Q: What surface does this antibody Fv cover?

A: It covers a mostly helical patch, with adjoining loops, on a polymerase beta nucleotidyltransferase domain-containing protein from the Parcubacteria group. All structures and binding outcomes here are computed, not measured.

Q: The target sequence is: MNNAVLTVLPETQQEALKNLGVVLLYVHGSVATGSARKDSDVDIAVLFDHTPADSVEATAGIVAALHGFEKEREMDVSILNEASPLLNQTVASQGKLLYARLPDDALLFEMRAMHEYEYSRQVVRLGQELALQYKYKNTRAYD

The starting Fv is: VH: EVKLLESGPGLVAPSESLSITCTISGFSLTNYGVSWIRQPPGKGLEWLGVIWNTGDTHFNSLFKSRLSITRDNSKSQVFLEMDSLQTDDTAMYYCAKDVGGYLIFYWGQGTSVTVSS VL: EIVMTQSPKFMSTSIGDRVNITCKATQNVYKGVTWYQQKPGQSPQALIFLASTRHTGVPARFTGSGSGTDFTLTINNVKSEDLADYFCLQSTHEGATFGSGTKLEIK

Predicted starting complex, target first:
Amino acid sequence: MNNAVLTVLPETQQEALKNLGVVLLYVHGSVATGSARKDSDVDIAVLFDHTPADSVEATAGIVAALHGFEKEREMDVSILNEASPLLNQTVASQGKLLYARLPDDALLFEMRAMHEYEYSRQVVRLGQELALQYKYKNTRAYD
Amino acid sequence: EVKLLESGPGLVAPSESLSITCTISGFSLTNYGVSWIRQPPGKGLEWLGVIWNTGDTHFNSLFKSRLSITRDNSKSQVFLEMDSLQTDDTAMYYCAKDVGGYLIFYWGQGTSVTVSS
Amino acid sequence: EIVMTQSPKFMSTSIGDRVNITCKATQNVYKGVTWYQQKPGQSPQALIFLASTRHTGVPARFTGSGSGTDFTLTINNVKSEDLADYFCLQSTHEGATFGSGTKLEIK
Repeated sequence: MNNAVLTVLPETQQEALKNLGVVLLYVHGSVATGSARKDSDVDIAVLFDHTPADSVEATAGIVAALHGFEKEREMDVSILNEASPLLNQTVASQGKLLYARLPDDALLFEMRAMHEYEYSRQVVRLGQELALQYKYKNTRAYD
Repeated sequence: EVKLLESGPGLVAPSESLSITCTISGFSLTNYGVSWIRQPPGKGLEWLGVIWNTGDTHFNSLFKSRLSITRDNSKSQVFLEMDSLQTDDTAMYYCAKDVGGYLIFYWGQGTSVTVSS
Repeated sequence: EIVMTQSPKFMSTSIGDRVNITCKATQNVYKGVTWYQQKPGQSPQALIFLASTRHTGVPARFTGSGSGTDFTLTINNVKSEDLADYFCLQSTHEGATFGSGTKLEIK
């Protein structure tokens, strides 16, 4: 669970995020881990209270709300509401939390990300097992 | 499809109040803000204010003392009120969906308001 | 209070020309600039947002550039349908502030 010390955004940026319906905002990727190259994007992951109708407009709103947060790097915004279980788990475990609407929002997201990641692994594992069973069945039939 | 439609009085006497209703469809007021903009005849655009998804408002400081923006989420309506109108308040008044960060992409057709005795 | 100074106020150009319209902010607005086109009798339509990103359906001949305080809308290969008023909008400070506008006329 990534509950690292919250970097305090300026009050104006926090208000802008609130007025966009943002529940959580993380920095993740190489900037969050300290391995970023100078020309790397800043990876921003955002959870909204409702899945946005248009992801391009939603990411534009986040960039606008965070003007001045990053002076030299481009922002690469990912929307967690419909992201893969792998991305959600990566953000939950390795991301740095910059904004939470409510104190428990990060915990709730991280619990859900873990659950969905574990379920997705079980589905992949079952599919691999079924493929092997099909392959063995067909091989035995030719033997 | 996002749609906004302004409905106002057309003609207002000086010193009276203006009320304009913006009726929206294609999005929820609990998810997106609505901005109000006006354009005096033959002139540029003036941003008046916004009501955000939260219900919070923010106004252009030049108009703040005369403006009120409210909403009714169940009717999908936003209301602009402006007090103490004078002839230089004559303008086309627009409501518009704010997709966040004052990114105003979806505009109504506008409603013309003339302030004249 | 932030002011967006737009120039020129009026421009007359020929089909096929390249046109530059500038907008200058009194404070750093980063990339928080949107450009609008308003054809006669119509509502404004967004062309460019976040200084340089084209809005959906906008022809590639419209480009935006700049950051900080100085911004430019460029119209390459001007066409007759580009007759319009053009406005910039800053969205970084104190709500939103429109520039004064540029009227583009086609000779």

Numbering is sequential along each chain. Light-chain Gly32 makes a backbone hydrogen bond to target His67, and light-chain Thr92 rests against that histidine. Do Gly32Val and Thr92Ser together disrupt association?

A: No, they are predicted to promote it, and this candidate becomes the template for further mutations. Val32 contacts target Ala64 and His67, while Ser92 touches His67 and makes a backbone hydrogen bond to it. The added nonpolar contact may outweigh a hydrogen bond lost between heavy-chain Asn31 and target His50, but neither mutation can be credited alone.

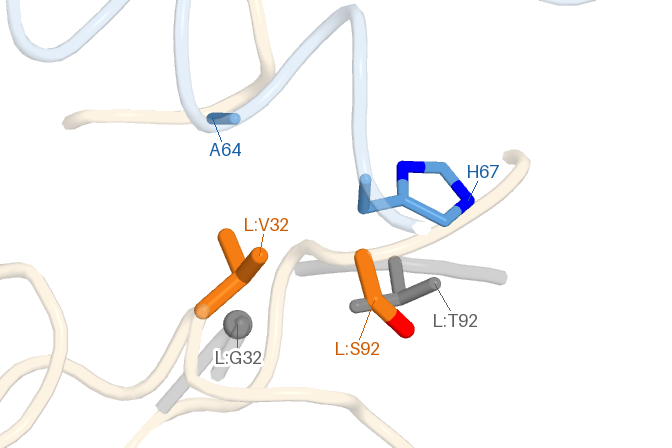
Light-chain Gly32Val and Thr92Ser beside target Ala64 and His67, with old side chains gray, new ones orange and target residues blue. Each close-up shows one of several predicted models, with close polar atoms joined by dashes; the discussion ignores those that don't recur across predictions.

Q: Heavy-chain Leu103 lies against target Ala60 and Ala64. How does Leu103Phe compare with the template in affinity?

A: Its predicted affinity falls far short. Phe103 reaches both alanines and target Gly61, but the antibody shifts, losing contacts that include the salt bridge from heavy-chain Asp56 to target Lys18. The ring is probably too bulky here.

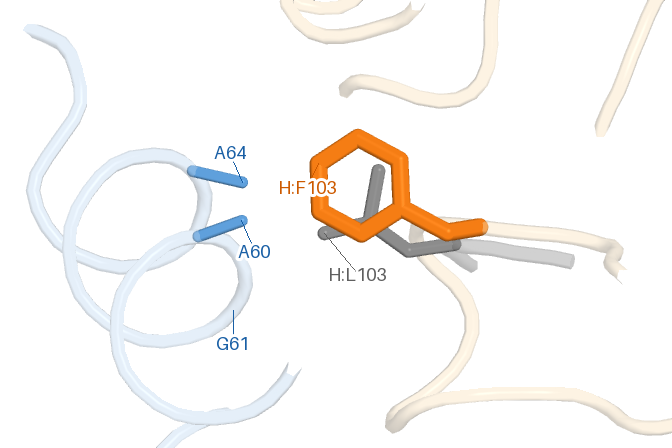
Heavy-chain Leu103Phe with target Ala60, Gly61 and Ala64.

Q: Heavy-chain Tyr32 grazes target His50, Pro52 and Ala53, while heavy-chain Val99 contacts target Glu57. Assume Tyr32His and Val99Ile are introduced. Is binding predicted to drop?

A: No, it is predicted to rise, and both join the template. His32 has no stable target contact, Ile99 still meets Glu57, and heavy-chain Thr54 loses its hydrogen bond to target Asn19. These contacts do not explain the gain.

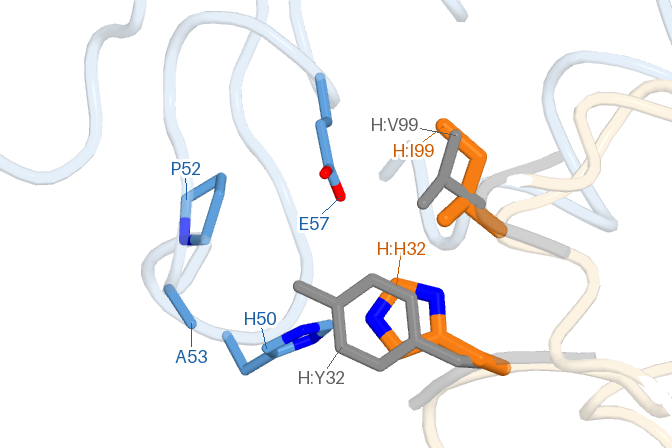
Heavy-chain Tyr32His and Val99Ile with target His50, Pro52, Ala53 and Glu57.

Q: Light-chain Tyr30 covers target His67 and Gly68. Does Tyr30Leu disrupt association?

A: Yes, severely in the prediction, so tyrosine stays. Leucine keeps His67 but loses Gly68, and a new contact between light-chain His93 and target Thr12 does not compensate. A broad ring seems to span this loop better than a branched side chain.

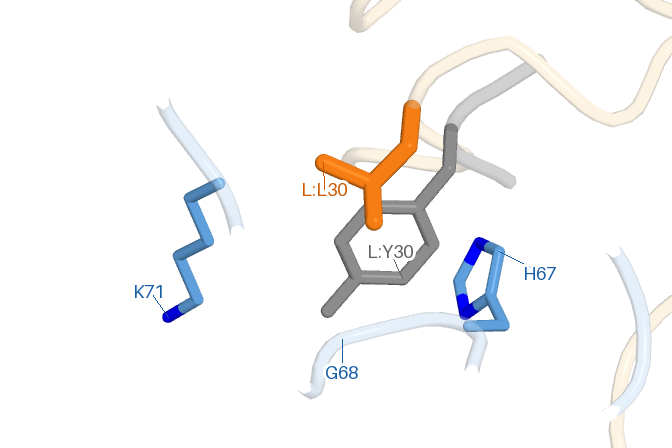
Light-chain Tyr30Leu with target His67, Gly68 and Lys71.

Q: Heavy-chain Asp56 forms its salt bridge with target Lys18, while light-chain Lys31 has no lasting target contact. How does a candidate with Asp56Tyr and Lys31Tyr compare?

A: It is predicted to bind far more weakly than the template, with no reliable placement on the target. Losing the salt bridge may contribute, since tyrosine lacks aspartate's charge.

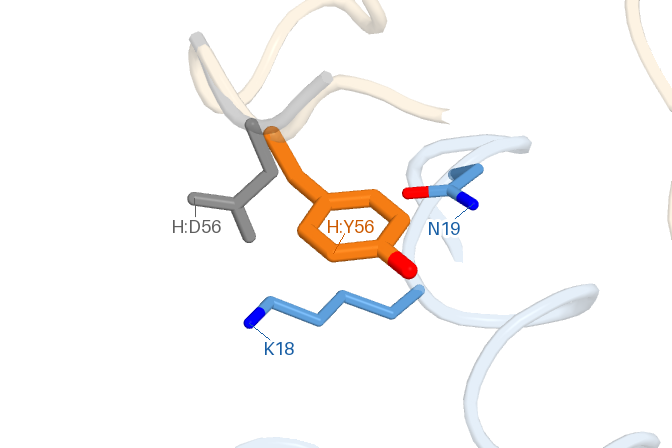
Heavy-chain Asp56Tyr, overlaid on the template's pose, with target Lys18 and Asn19.

Q: Suppose heavy-chain Asp56Tyr comes instead with heavy-chain Asn31Met, at a position touching target His50. Is binding expected to drop?

A: Yes, a steep drop is predicted, and the binding geometry is again uncertain. Suspicion falls on the shared Asp56Tyr, though neither candidate isolates it. Neither is kept.

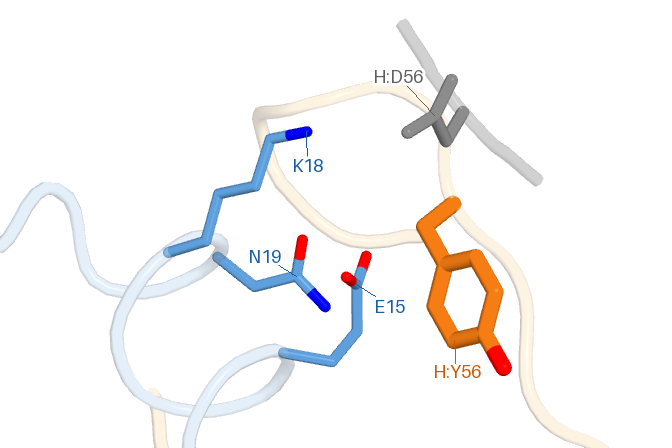
Heavy-chain Asp56Tyr with target Glu15, Lys18 and Asn19.

Q: Heavy-chain Asn53 and Ile99 contact target Asn19 and Glu57, respectively. Do Asn53Asp and Ile99Asn disrupt association?

A: Yes, modelled association is badly disrupted, and the template stands. With no trustworthy structure to inspect, the cause could be the added charge, the lost nonpolar surface or both.

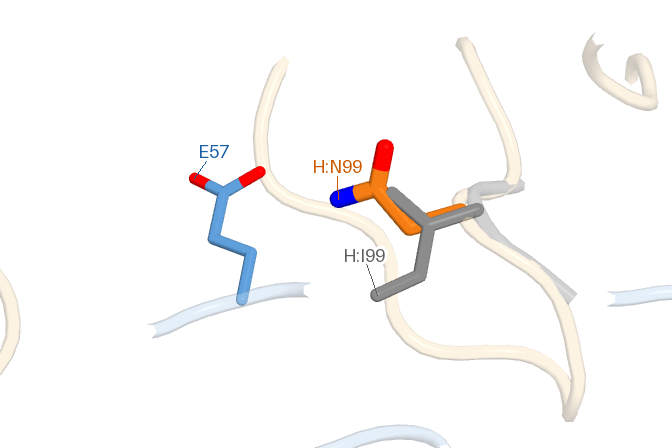
Heavy-chain Ile99Asn, overlaid on the template's pose, with target Glu57.

Q: Heavy-chain Tyr106 leans on target Glu57 and hydrogen-bonds to it. How does Tyr106Lys compare with the template when paired with light-chain Tyr30Val, which replaces the ring over target His67 and Gly68?

A: The pair falls far short in predicted affinity and finds no convincing orientation. Lysine could in principle pair with glutamate, but removing both aromatic rings probably costs too much.

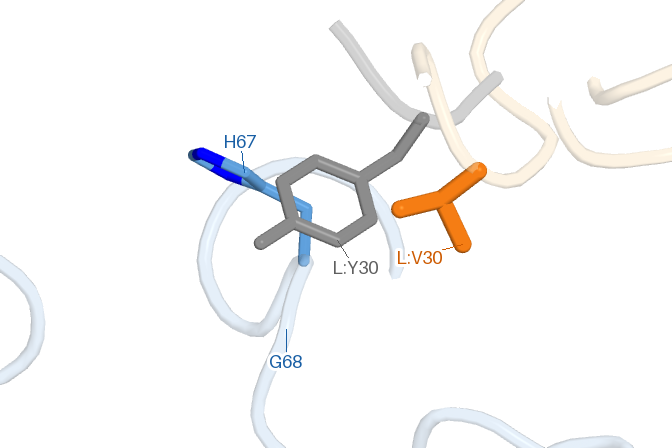
Light-chain Tyr30Val with target His67 and Gly68.

Q: Light-chain Leu50 sits on target Ala60, Val63 and Ala64. Assume Leu50Gly accompanies heavy-chain Tyr106Phe, at the contact with target Glu57. Is binding predicted to drop?

A: Yes, it is predicted to drop sharply, so the template is unchanged. The new contacts are uncertain, but phenylalanine lacks the hydrogen-bonding hydroxyl and glycine has no side chain to cover the helix. Either loss could matter.

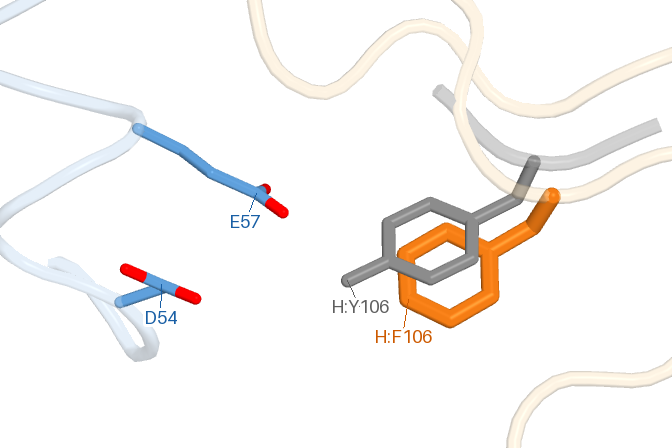
Heavy-chain Tyr106Phe, overlaid on the template's pose, with target Asp54 and Glu57.

Q: Heavy-chain Gly101 makes no consistent target contact. Does Gly101Val disrupt association?

A: No, predicted association is promoted, and Val101 enters the template. It nestles against target Ala16, Leu20, Gly61 and Ala65, apparently filling a nonpolar gap between helices. Heavy-chain Asn53 also gains a hydrogen bond to the backbone of target Asn19, while heavy-chain Ile99 eases away from target Glu57.

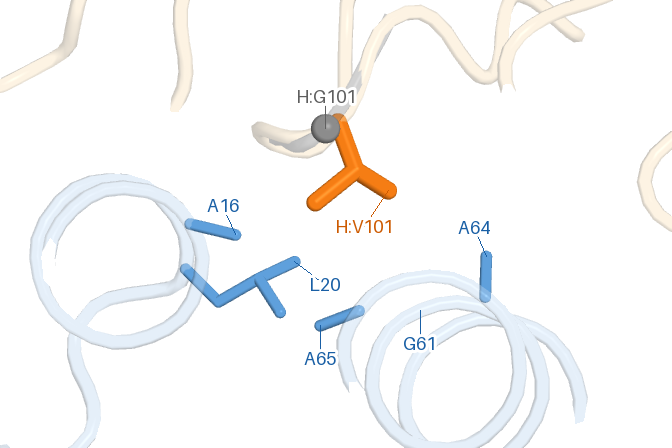
Heavy-chain Gly101Val with target Ala16, Leu20, Gly61, Ala64 and Ala65.

Q: Heavy-chain Asn53 now hydrogen-bonds to the backbone of target Lys18 and Asn19, and heavy-chain Asn31 touches target His50. How does Asn31Asp with Asn53Asp compare?

A: Its computed affinity is far below the template's. Asp31 leaves His50 and Asp53 only brushes Asn19, although light-chain Lys31 gains a salt bridge to target Glu74. Aspartate lacks asparagine's amide donor, which may explain the missing hydrogen bonds.

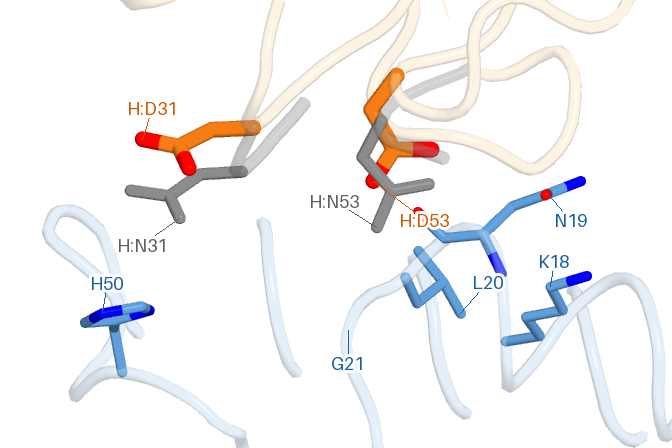
Heavy-chain Asn31Asp and Asn53Asp with target Lys18, Asn19 and His50.

Q: Heavy-chain Ile99 now skims target Asn19, Leu20, Glu57 and Gly61, while heavy-chain Val101 sits between the helices. With Ile99Thr and Val101Ser, is binding expected to drop?

A: No, it is predicted to stay about level, and the template is retained. Thr99 contacts Glu57, and Ser101 hydrogen-bonds to the Gly61 backbone. Together these may offset the loss of valine's packing.

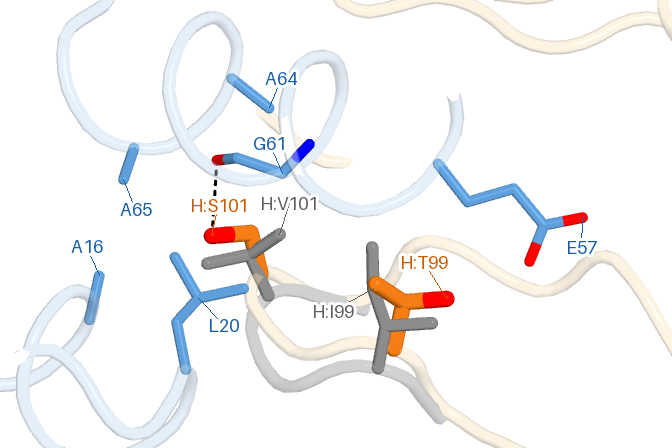
Heavy-chain Ile99Thr and Val101Ser with target Ala16, Leu20, Glu57 and Gly61.

Q: Heavy-chain Asn53 holds the target backbone at Lys18 and Asn19, whereas heavy-chain Asp56 now hardly reaches Lys18. Do Asn53Pro and Asp56Leu disrupt association?

A: Yes, the predicted disruption is large, and neither is kept. Pro53 only grazes Asn19, and Leu56 finds no stable partner. Proline cannot donate hydrogen bonds and may also distort the antibody loop.

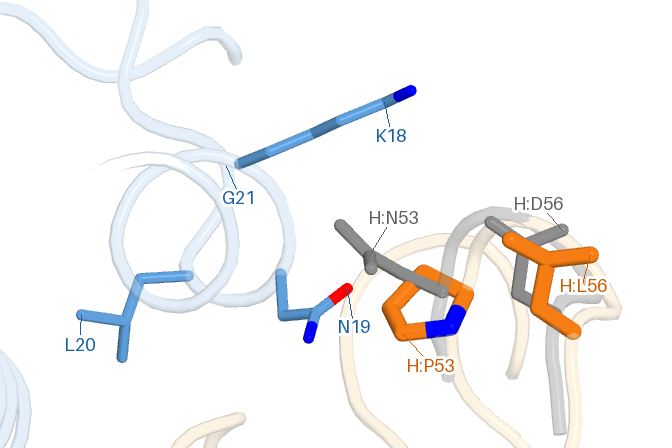
Heavy-chain Asn53Pro and Asp56Leu with target Lys18, Asn19, Leu20 and Gly21.

Q: Light-chain Phe49, in the framework, rests on target Ala60. How does Phe49Leu compare when combined with heavy-chain Asn53Met, at that same backbone contact?

A: The candidate falls short of the template in predicted affinity. Met53 touches target Asn19 and Gly21 without the hydrogen bonds, Leu49 scarcely reaches Ala60, and light-chain Leu50 loses target Ala64. Both mutations plausibly contribute.

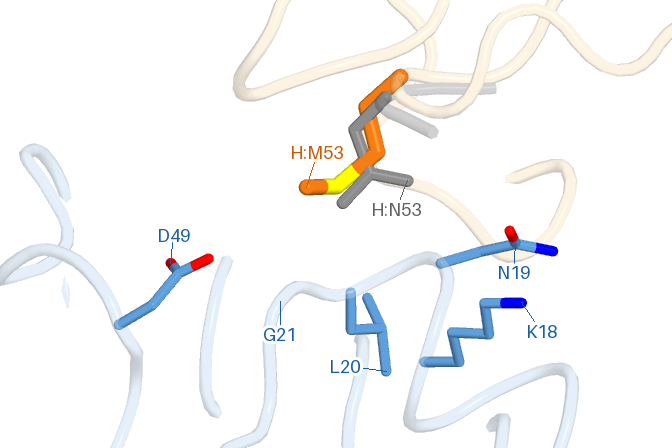
Heavy-chain Asn53Met with target Lys18, Asn19, Leu20, Gly21 and Asp49.

Q: Which design is best overall?

A: The template carrying light-chain Gly32Val and Thr92Ser with heavy-chain Tyr32His, Val99Ile and Gly101Val. It is predicted to bind far better than the start, with a confidently modelled interface.

Its sequence is: VH: EVKLLESGPGLVAPSESLSITCTISGFSLTNHGVSWIRQPPGKGLEWLGVIWNTGDTHFNSLFKSRLSITRDNSKSQVFLEMDSLQTDDTAMYYCAKDIGVYLIFYWGQGTSVTVSS VL: EIVMTQSPKFMSTSIGDRVNITCKATQNVYKVVTWYQQKPGQSPQALIFLASTRHTGVPARFTGSGSGTDFTLTINNVKSEDLADYFCLQSSHEGATFGSGTKLEIK

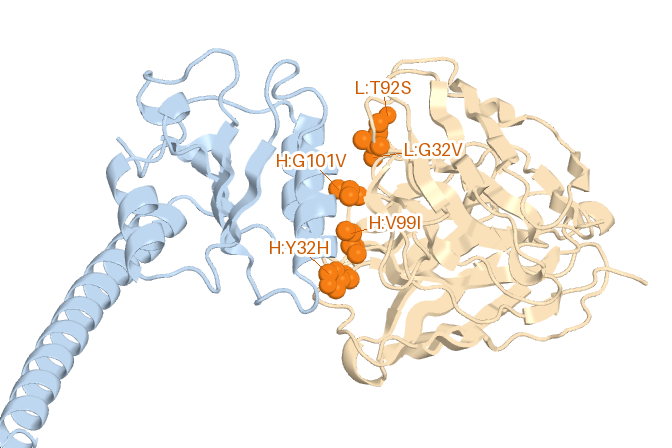
The whole final complex, with the target pale blue, the antibody pale orange and side chains that differ from the start as orange spheres.

Q: What does this target want from a binder?

A: The predictions favor nonpolar cover for the target helix from Ala60 to Ala65, supplied by heavy-chain Val101 and Leu103 and light-chain Val32, Phe49 and Leu50. Val101 is the only gain shown in isolation, though serine serves about as well alongside heavy-chain Thr99.

Around that core, they favor an aromatic ring at light-chain position 30, over target His67 and Gly68. They also favor hydrogen bonds from heavy-chain Asn53 to the target's Lys18 and Asn19 backbone, heavy-chain Tyr106 and light-chain His55 to target Glu57, and light-chain Ser92 to target His67.

The clearest mutations to avoid are heavy-chain Leu103Phe and light-chain Tyr30Leu. Replacing heavy-chain Asn53, Asp56 or Tyr106 also looks unfavorable, although that evidence comes entirely from paired mutations.